# Fitting a nanobody to the strands and loop of an acylphosphatase

How can a binder cover a surface where aromatic rings lie among charged and polar groups? This site on the acylphosphatase from Candidatus Cloacimonadota posed that problem, with mixed side chains along its strands and a tryptophan beside an aspartate in an adjoining loop. Burying rings is generally favorable, but polar groups that lose their water need new partners.

Target sequence: MPTWELYANGRVQGVGFRYYVWKIASELGIKGYVQNQWDGTVKIVAQAEEHTLQTFQQIVSQGTKYAKVKELQIYKLDSVEKYNDFEIR

Starting nanobody: QVQLVESGGGLVQAGGSLRLSCAASGLTLSTYSVAWFRRAPGKEREFVAAIRWDGDTTYYADSVKGRFTISRDHAKNTVSLQMNSLRPEDTAVYYCAAKPRVGATTTKTLSRETYWGQGTRVTVSA

In silico complex, binder last:
């Protein structure tokens, strides 16, 4: 199962962005988690088929009225823990 | 080889000041976010302060706001933590951590790695 590690940079903390990500992931059946980082970015671990992950990153990059994604950097992981749900951490 | 080396720790009386420094070799800190963490005896490591790669953005734990100041010196390739109005509860080993900016590296392993120093001890006596 493909797993991506994404880092969102921009106005992404304290603006409801983790909930937005969680909602999209839940709707698409993506497993993993989303977590604020001490450097002001938001880390997203997303596990699903690759075409689903492509759709996910496009929607996440759009952001919201309050959450502005300036960059979304994607790392494709080789092997990882299996996730059973999508958590806000 | 990448190394972060903290310095400036020591023994100080409550109300005093110390300035910690984090010097880097094997990397240029100007493209890194740098943070200070601390670990008190019997406690888990906790966040203290950070300065982003953009140089304008700083973050502070509530317990140190107004007393501690993080700053960067590009010429010396260092990050410093000025600690004023020290309290006994500030006693800890202080660690420097560095994480590359988003998009700074094309290699998968470097983009996710946080570098850590070995720490410098700060003791604040009552």
């Amino acid at each position: 199962m493909p797993t991506w590690e994404l880092y969102a940079n921009g106005r992404v903390q304290g603006v409801g962005f983790r909930y937005y990500v969680w909602k999209i992931a839940s709707e698409l059946g993506i497993k993993g988690y989303v977590q604020n980082q001490w450097d002001g970015t938001v880390k997203i671990v997303a596990q699903a088929e690759e075409h689903t992950l492509q759709t996910f990153q496009q929607i996440v990059s759009q952001g919201t009225k309050y959450a502005k994604v300036k960059e979304l950097q994607i790392y494709k992981l080789d092997s990882v823990e299996k996730y059973n749900d999508f958590e806000i951490r | 080889q990448v190394q972060l080396v903290e310095s400036g720790g020591g023994l100080v009386q409550a109300g005093g000041s110390l300035r910690l420094s984090c010097a880097a070799s094997g990397l240029t800190l100007s493209t890194y976010s740098v943070a200070w963490f601390r670990r008190a005896p019997g406690k888990e490591r906790e966040f203290v302060a950070a300065i982003r790669w953009d140089g304008d953005t700083t973050y502070y734990a509530d317990s140190v706001k107004g007393r501690f100041t993080i700053s960067r010196d590009h010429a010396k390739n260092t990050v410093s933590l000025q600690m004023n109005s020290l309290r006994p509860e500030d006693t800890a080993v202080y660690y420097c951590a560095a994480k590359p900016r988003v998009g700074a590296t094309t290699t998968k392993t470097l983009s996710r790695e946080t570098y850590w120093g070995q720490g410098t001890r700060v003791t604040v006596s009552a």

At the outset, the binder's Ser33, Ala35, Phe37, Phe47, Ala50 and Lys99 surrounded target Trp38, while its CDR2 and CDR3 loops reached the strands. A script chose the mutations, and each variant was compared with its parent, the best design up to that point. All structures and binding changes came from computational prediction, and none was measured in the laboratory.

## 1. A35V

Ala35, in the binder's CDR1, rested against target Trp38, and A35V added two methyl groups there. The predicted effect was strongly negative, so the parent stayed.

The variant could not be placed reliably on the target. Valine branches close to the backbone, a shape that may have fitted poorly beside the tryptophan.

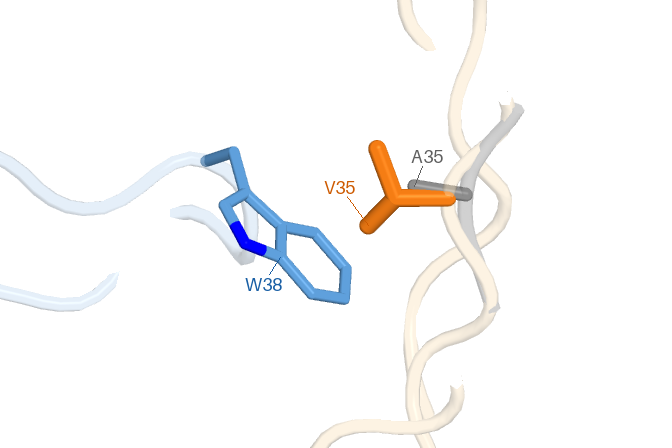
A35V is laid onto the parent's pose beside target Trp38, with the old side chain gray, the new one orange and the target residue blue. Dashes in these pictures mark polar contacts in a single prediction; the text follows the consensus of the predictions, so the two can differ.

## 2. K108N

K108N removed a positive charge from CDR3, where the lysine grazed target Tyr75 and Asp78. The mutation was predicted to be roughly neutral and was not kept.

Asn108 had no persistent contact. Elsewhere, binder Val102 gained packing against target Tyr7, while binder Arg52 lost its hydrogen bond to the backbone of target Asp39. The lysine's charge apparently mattered little in this parent.

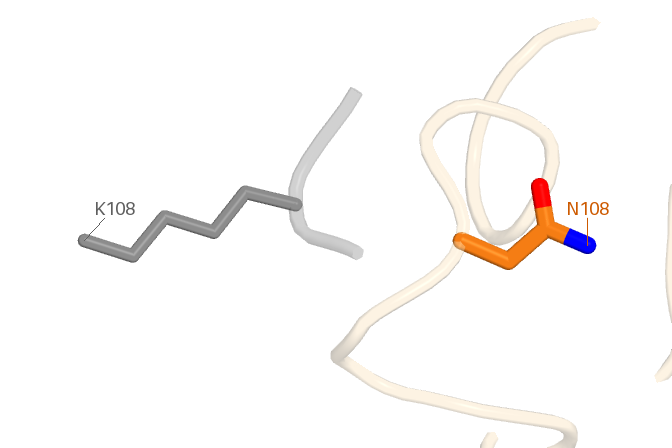
K108N is shown with the parent laid onto the new pose and no target residue near enough to draw.

## 3. T107I

Binder Thr107 brushed target Tyr75, and T107I exchanged its hydroxyl for an ethyl group. The modelled interface improved, and this variant became the parent.

Ile107 made no steady contact in this model, so the contacts did not explain the gain. A more hydrophobic side chain may have suited this stretch of CDR3.

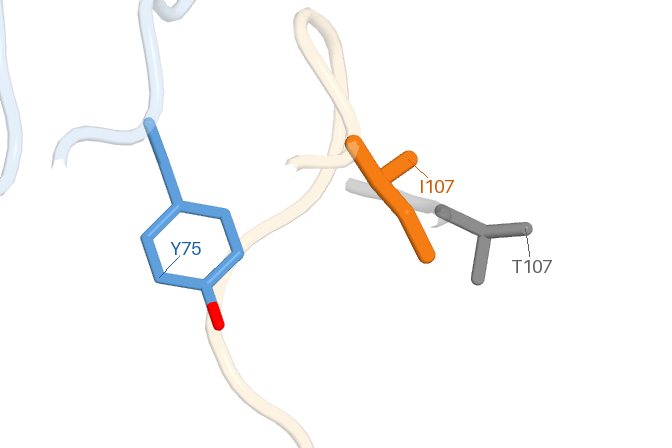
T107I is shown with target Tyr75.

## 4. G103T

G103T put a branched side chain on a CDR3 glycine whose backbone hydrogen-bonded to target Gln73. The variant was a far poorer predicted binder and was set aside.

No dependable binding pose emerged. Threonine allows fewer backbone conformations than glycine, a restriction that this particular parent may have accommodated badly.

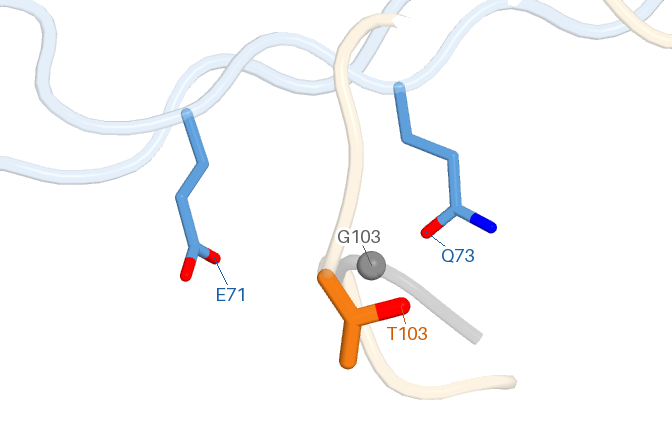
G103T is shown with target Glu71 and Gln73.

## 5. R52K and R112H

R52K and R112H replaced two binder arginines together. Arg52 hydrogen-bonded to target Asn9 and the backbone of Asp39. Arg112 lay against target Tyr7 and Tyr75, formed a salt bridge with Asp39 and hydrogen-bonded to Thr41. The pair was predicted to be deleterious and was dropped.

Lys52 retained only the bond to target Asn9. His112 kept the tyrosine packing and gained a backbone hydrogen bond with target Glu5, but lost the links to Asp39 and Thr41. Weaker polar pairing around Asp39 was a plausible cause, though neither mutation was tested alone.

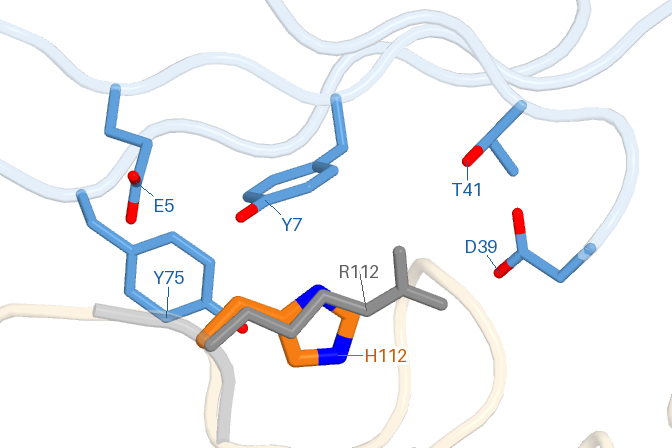
R112H is shown with target Glu5, Tyr7, Asp39, Thr41 and Tyr75.

## 6. T106S

Binder Thr106 lightly touched target Gln73 and Ile74, and T106S removed its methyl group while keeping the hydroxyl. The modelled interface deteriorated sharply, and threonine stayed.

The serine variant's position on the target was uncertain. Such light contacts hardly explained the loss, although threonine's branching may have helped hold CDR3 in an extended shape.

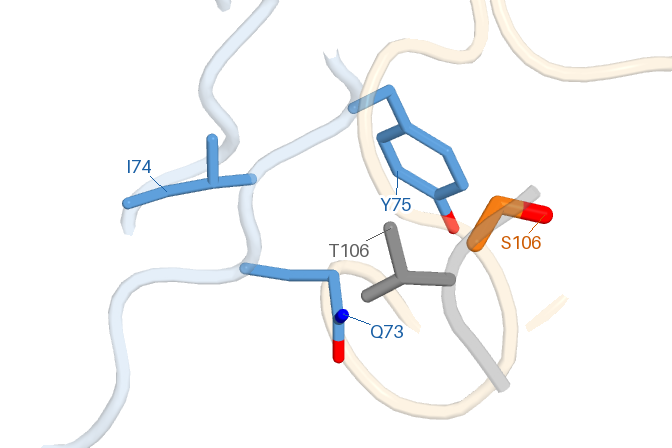
T106S is laid onto the parent's pose near target Gln73, Ile74 and Tyr75.

## 7. S33K and A104Y

S33K and A104Y enlarged two small binder residues. Ser33 sat against target Trp38 and Asp39, while Ala104 just reached target Gln73. Their combined predicted effect was strongly negative, and neither was carried forward.

The prediction gave no trustworthy arrangement of the complex. Lysine might have crowded the target loop despite the nearby negative charge, or tyrosine might have displaced CDR3. The two possibilities could not be separated.

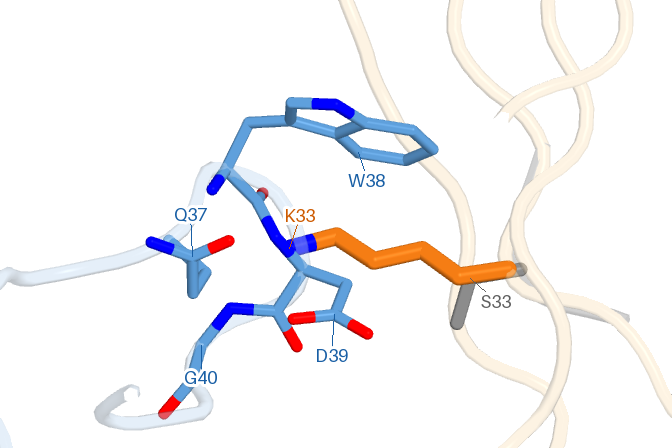
S33K is laid onto the parent's pose beside target Gln37, Trp38, Asp39 and Gly40.

## 8. S111K

Ser111 in CDR3 hydrogen-bonded to target Glu5, and S111K substituted a long, positively charged side chain. The result was a better predicted binder, which became the parent.

Lys111 lost that hydrogen bond and only skimmed target Glu5, Tyr75 and Leu77. Attraction to the glutamate may have compensated, since opposite charges interact without the precise geometry a hydrogen bond needs.

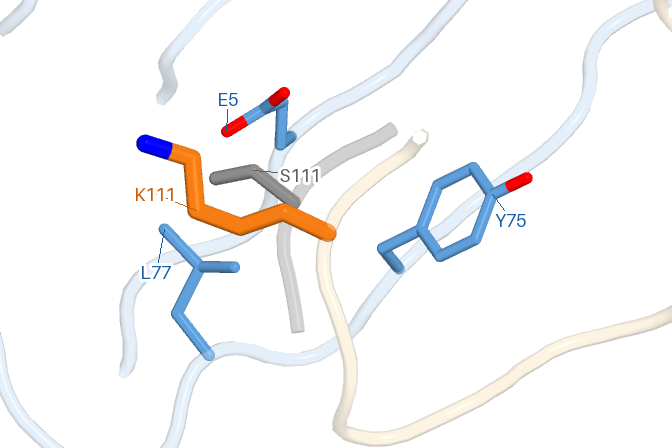
S111K is shown with target Glu5, Tyr75 and Leu77.

## 9. W53T

W53T removed the broad CDR2 ring that covered target Asn9 and Thr41. It was predicted to be highly deleterious, so tryptophan was retained.

Thr53 had no lasting contact. Binder Ala50 also lost target Trp38, and binder Tyr59 lost target Asp39 and Gly40. New packing appeared between binder Arg52 and target Asp39 and Gly40, and between binder Val102 and target Gln73. These shifts suggested that the ring both covered surface and helped seat its neighbors.

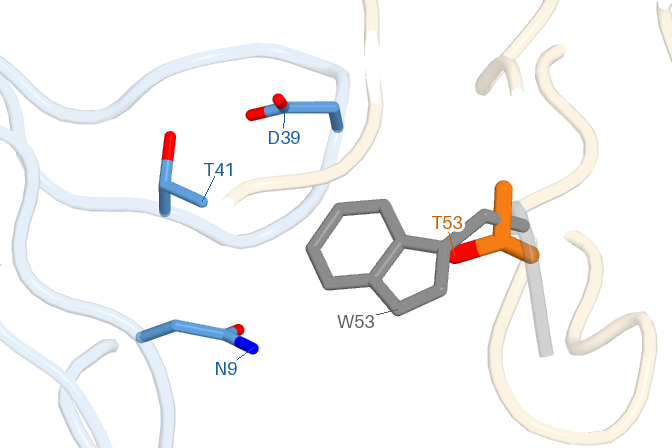
W53T is shown with target Asn9, Asp39 and Thr41.

## 10. I107E

In the current parent, binder Ile107 nestled against target Ile74 and Lys76. I107E introduced a carboxylate there. The modelled interface deteriorated, and isoleucine stayed.

Glu107 found no steady partner, even with the target lysine nearby. Together with T107I, this suggested a preference for nonpolar packing against the target's isoleucine and the hydrocarbon stem of its lysine.

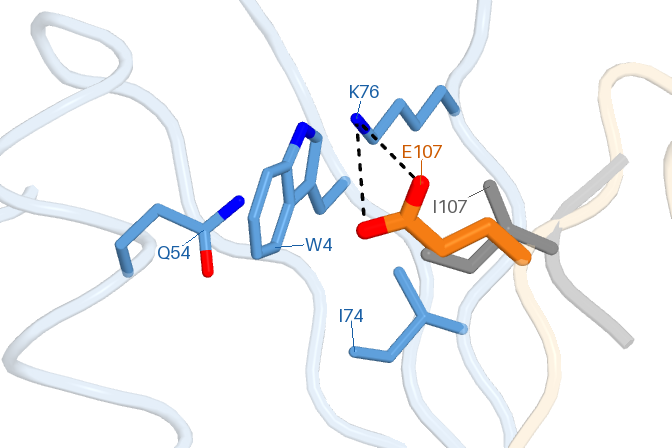
I107E is shown with target Trp4, Gln54, Ile74 and Lys76.

## 11. A97F

Binder Ala97, at the base of CDR3, made only marginal contact with target Trp38, and A97F added a phenyl ring. This produced a much poorer predicted binder, leaving the parent unchanged.

The variant had no well-defined pose. Aromatic rings can pack well together, but this one probably took up room that the target's tryptophan needed.

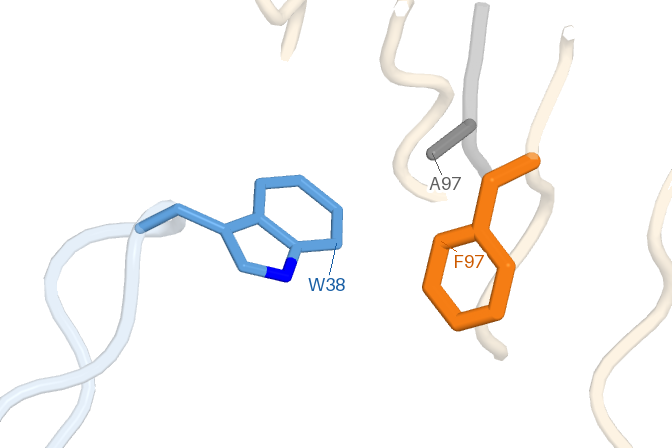
A97F is shown with target Trp38.

## 12. L110G

L110G removed a CDR3 side chain that only grazed target Tyr75. The mutation was predicted to be beneficial and was carried forward.

Gly110 made faint contact with target Tyr75, Lys76 and Leu77, too little to explain the gain. Reduced bulk or greater backbone freedom may have let the loop settle along the target strand.

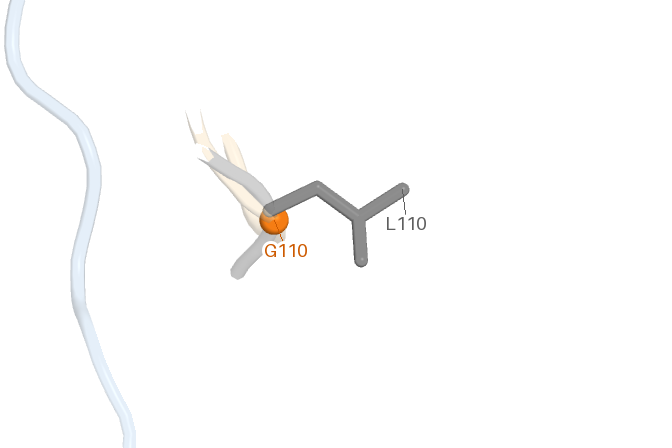
L110G is shown with no target residue close enough to draw.

## 13. R52Y and Y59S

R52Y and Y59S altered CDR2 together. Arg52 hydrogen-bonded to target Asn9 and the Asp39 backbone, while Tyr59 leaned on target Asp39 and Gly40. The predicted effect was large and negative, and both mutations were discarded.

Tyr52 lay against target Asp39 and Gly40 without arginine's hydrogen bonds, and Ser59 had no stable contact. Binder Ser33 and Lys99 also lost their contacts with Asp39, including the lysine's salt bridge. Relocated aromatic packing apparently could not replace this network, though each mutation's share remained unknown.

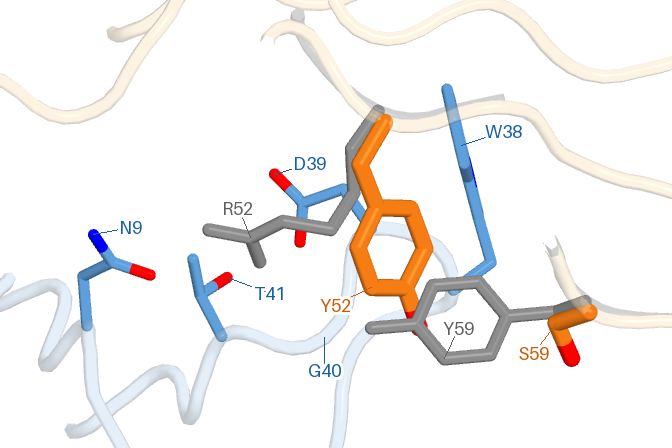
R52Y and Y59S are shown with target Asn9, Trp38, Asp39, Gly40 and Thr41.

## 14. V102Y

Binder Val102 fitted against target Tyr7, Asn9 and Thr41, and V102Y substituted a longer, aromatic side chain. The modelled interface deteriorated severely, so valine remained.

No reliable placement was obtained. The space against these strands probably suited a compact side chain and could not accept a phenol ring.

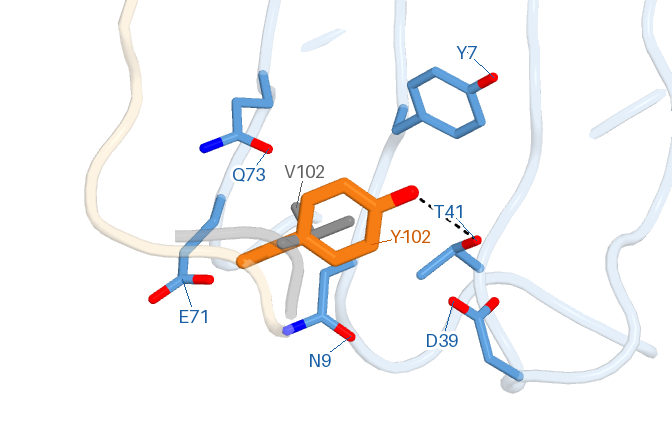
V102Y is shown with target Tyr7, Asn9, Asp39, Thr41, Glu71 and Gln73.

## 15. S33A and G103T

S33A removed a binder hydroxyl beside target Trp38 and Asp39, while G103T replaced a glycine that now only brushed target Glu71 and Gln73. Together they had a positive predicted effect, and the variant became the parent.

Ala33 kept serine's packing partners, and Thr103 lightly touched Glu71. Binder Val102 gained a backbone hydrogen bond to target Asn9 but lost Tyr7. Binder Trp53 lost target Thr41, and binder Lys99 lost its salt bridge to Asp39.

The new hydrogen bond may have helped, but neither mutation could be credited alone. G103T had been strongly unfavorable in variant 4, so its effect seemed to depend on context, perhaps on Ala33 or the intervening CDR3 changes.

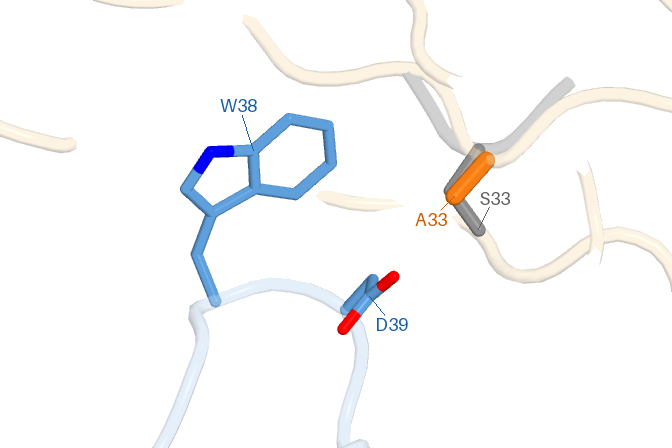
S33A is shown with target Trp38 and Asp39.

## 16. G110W

Binder Gly110 lay at the fringe of target Tyr75, Lys76 and Leu77, and G110W installed a bulky indole. The variant was a far poorer predicted binder and was not retained.

Trp110 merely grazed Tyr75, and the backbone hydrogen bond between binder Val102 and target Asn9 disappeared. Glycine had now outranked both leucine and tryptophan, suggesting that this position favored smallness or flexibility.

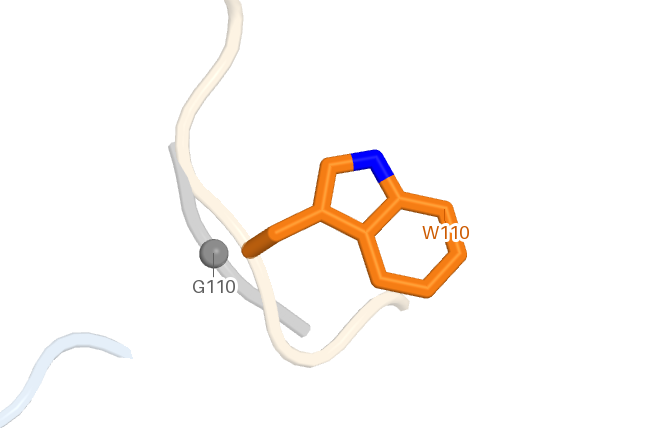
G110W is shown with no target residue within drawing distance.

## 17. A35Y

A35Y placed a phenol where the binder's alanine met target Trp38. It was predicted to be deleterious, and the parent was kept.

Tyr35 contacted target Trp38 and Asp39 and hydrogen-bonded to the latter. However, binder Ala33 and Ala50 lost Trp38, and binder Lys99 lost its hydrogen bond to target Gln37. The new contacts apparently came at the expense of the existing fit. Valine had also fared badly in an earlier parent, suggesting that neither branching nor a ring suited this position.

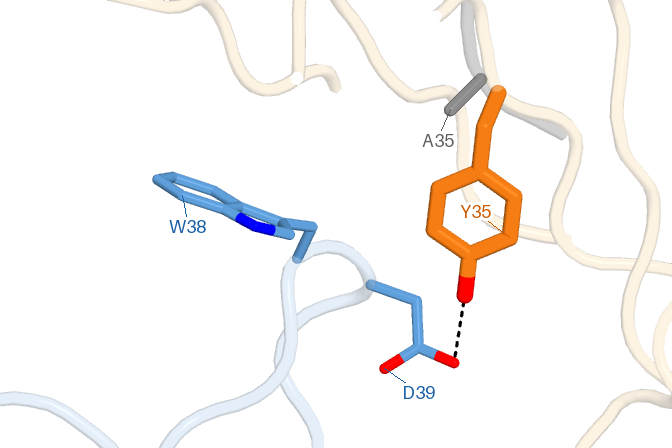
A35Y is shown with target Trp38 and Asp39.

## What the predictions favored

The best design was variant 15, carrying S33A, G103T, T107I, L110G and S111K. It was a far better predicted binder than the start, with a confidently modelled interface.

Final sequence: QVQLVESGGGLVQAGGSLRLSCAASGLTLSTYAVAWFRRAPGKEREFVAAIRWDGDTTYYADSVKGRFTISRDHAKNTVSLQMNSLRPEDTAVYYCAAKPRVTATTIKTGKRETYWGQGTRVTVSA

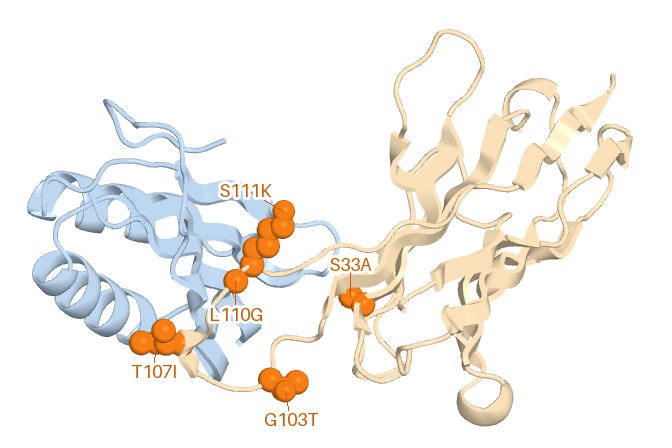
The whole final complex is shown with the target pale blue, the binder pale orange and side chains that differ from the start as orange spheres.

The predictions favored a pocket for target Trp38 built from small binder residues (Ala33, Ala35 and Ala50, with Ala97 nearby), the rings of Phe37 and Phe47, and Lys99. Around it, the binder's basic side chains supplied polar partners: Arg52 for target Asn9 and the Asp39 backbone, Lys99 for Gln37, and Arg112 for the Asp39 carboxylate. Aromatic Trp53 and Tyr59 and compact Val102 covered the adjoining surface, while Arg112 also lay against the target's tyrosines.

Along the target strand, binder Thr105 hydrogen-bonded to the backbone of Leu72, binder Thr106 paired backbone to backbone with Ile74, and binder Lys108 did so with Ile74 and Lys76. In this part of CDR3, the predictions favored threonine at 106, a hydrophobic residue at 107, glycine at 110 and lysine at 111.

They disfavored added bulk at binder positions 35, 97, 102 and 110, a negative charge at 107, trimming of Trp53 or Thr106, and paired changes that stripped polar partners from target Asp39.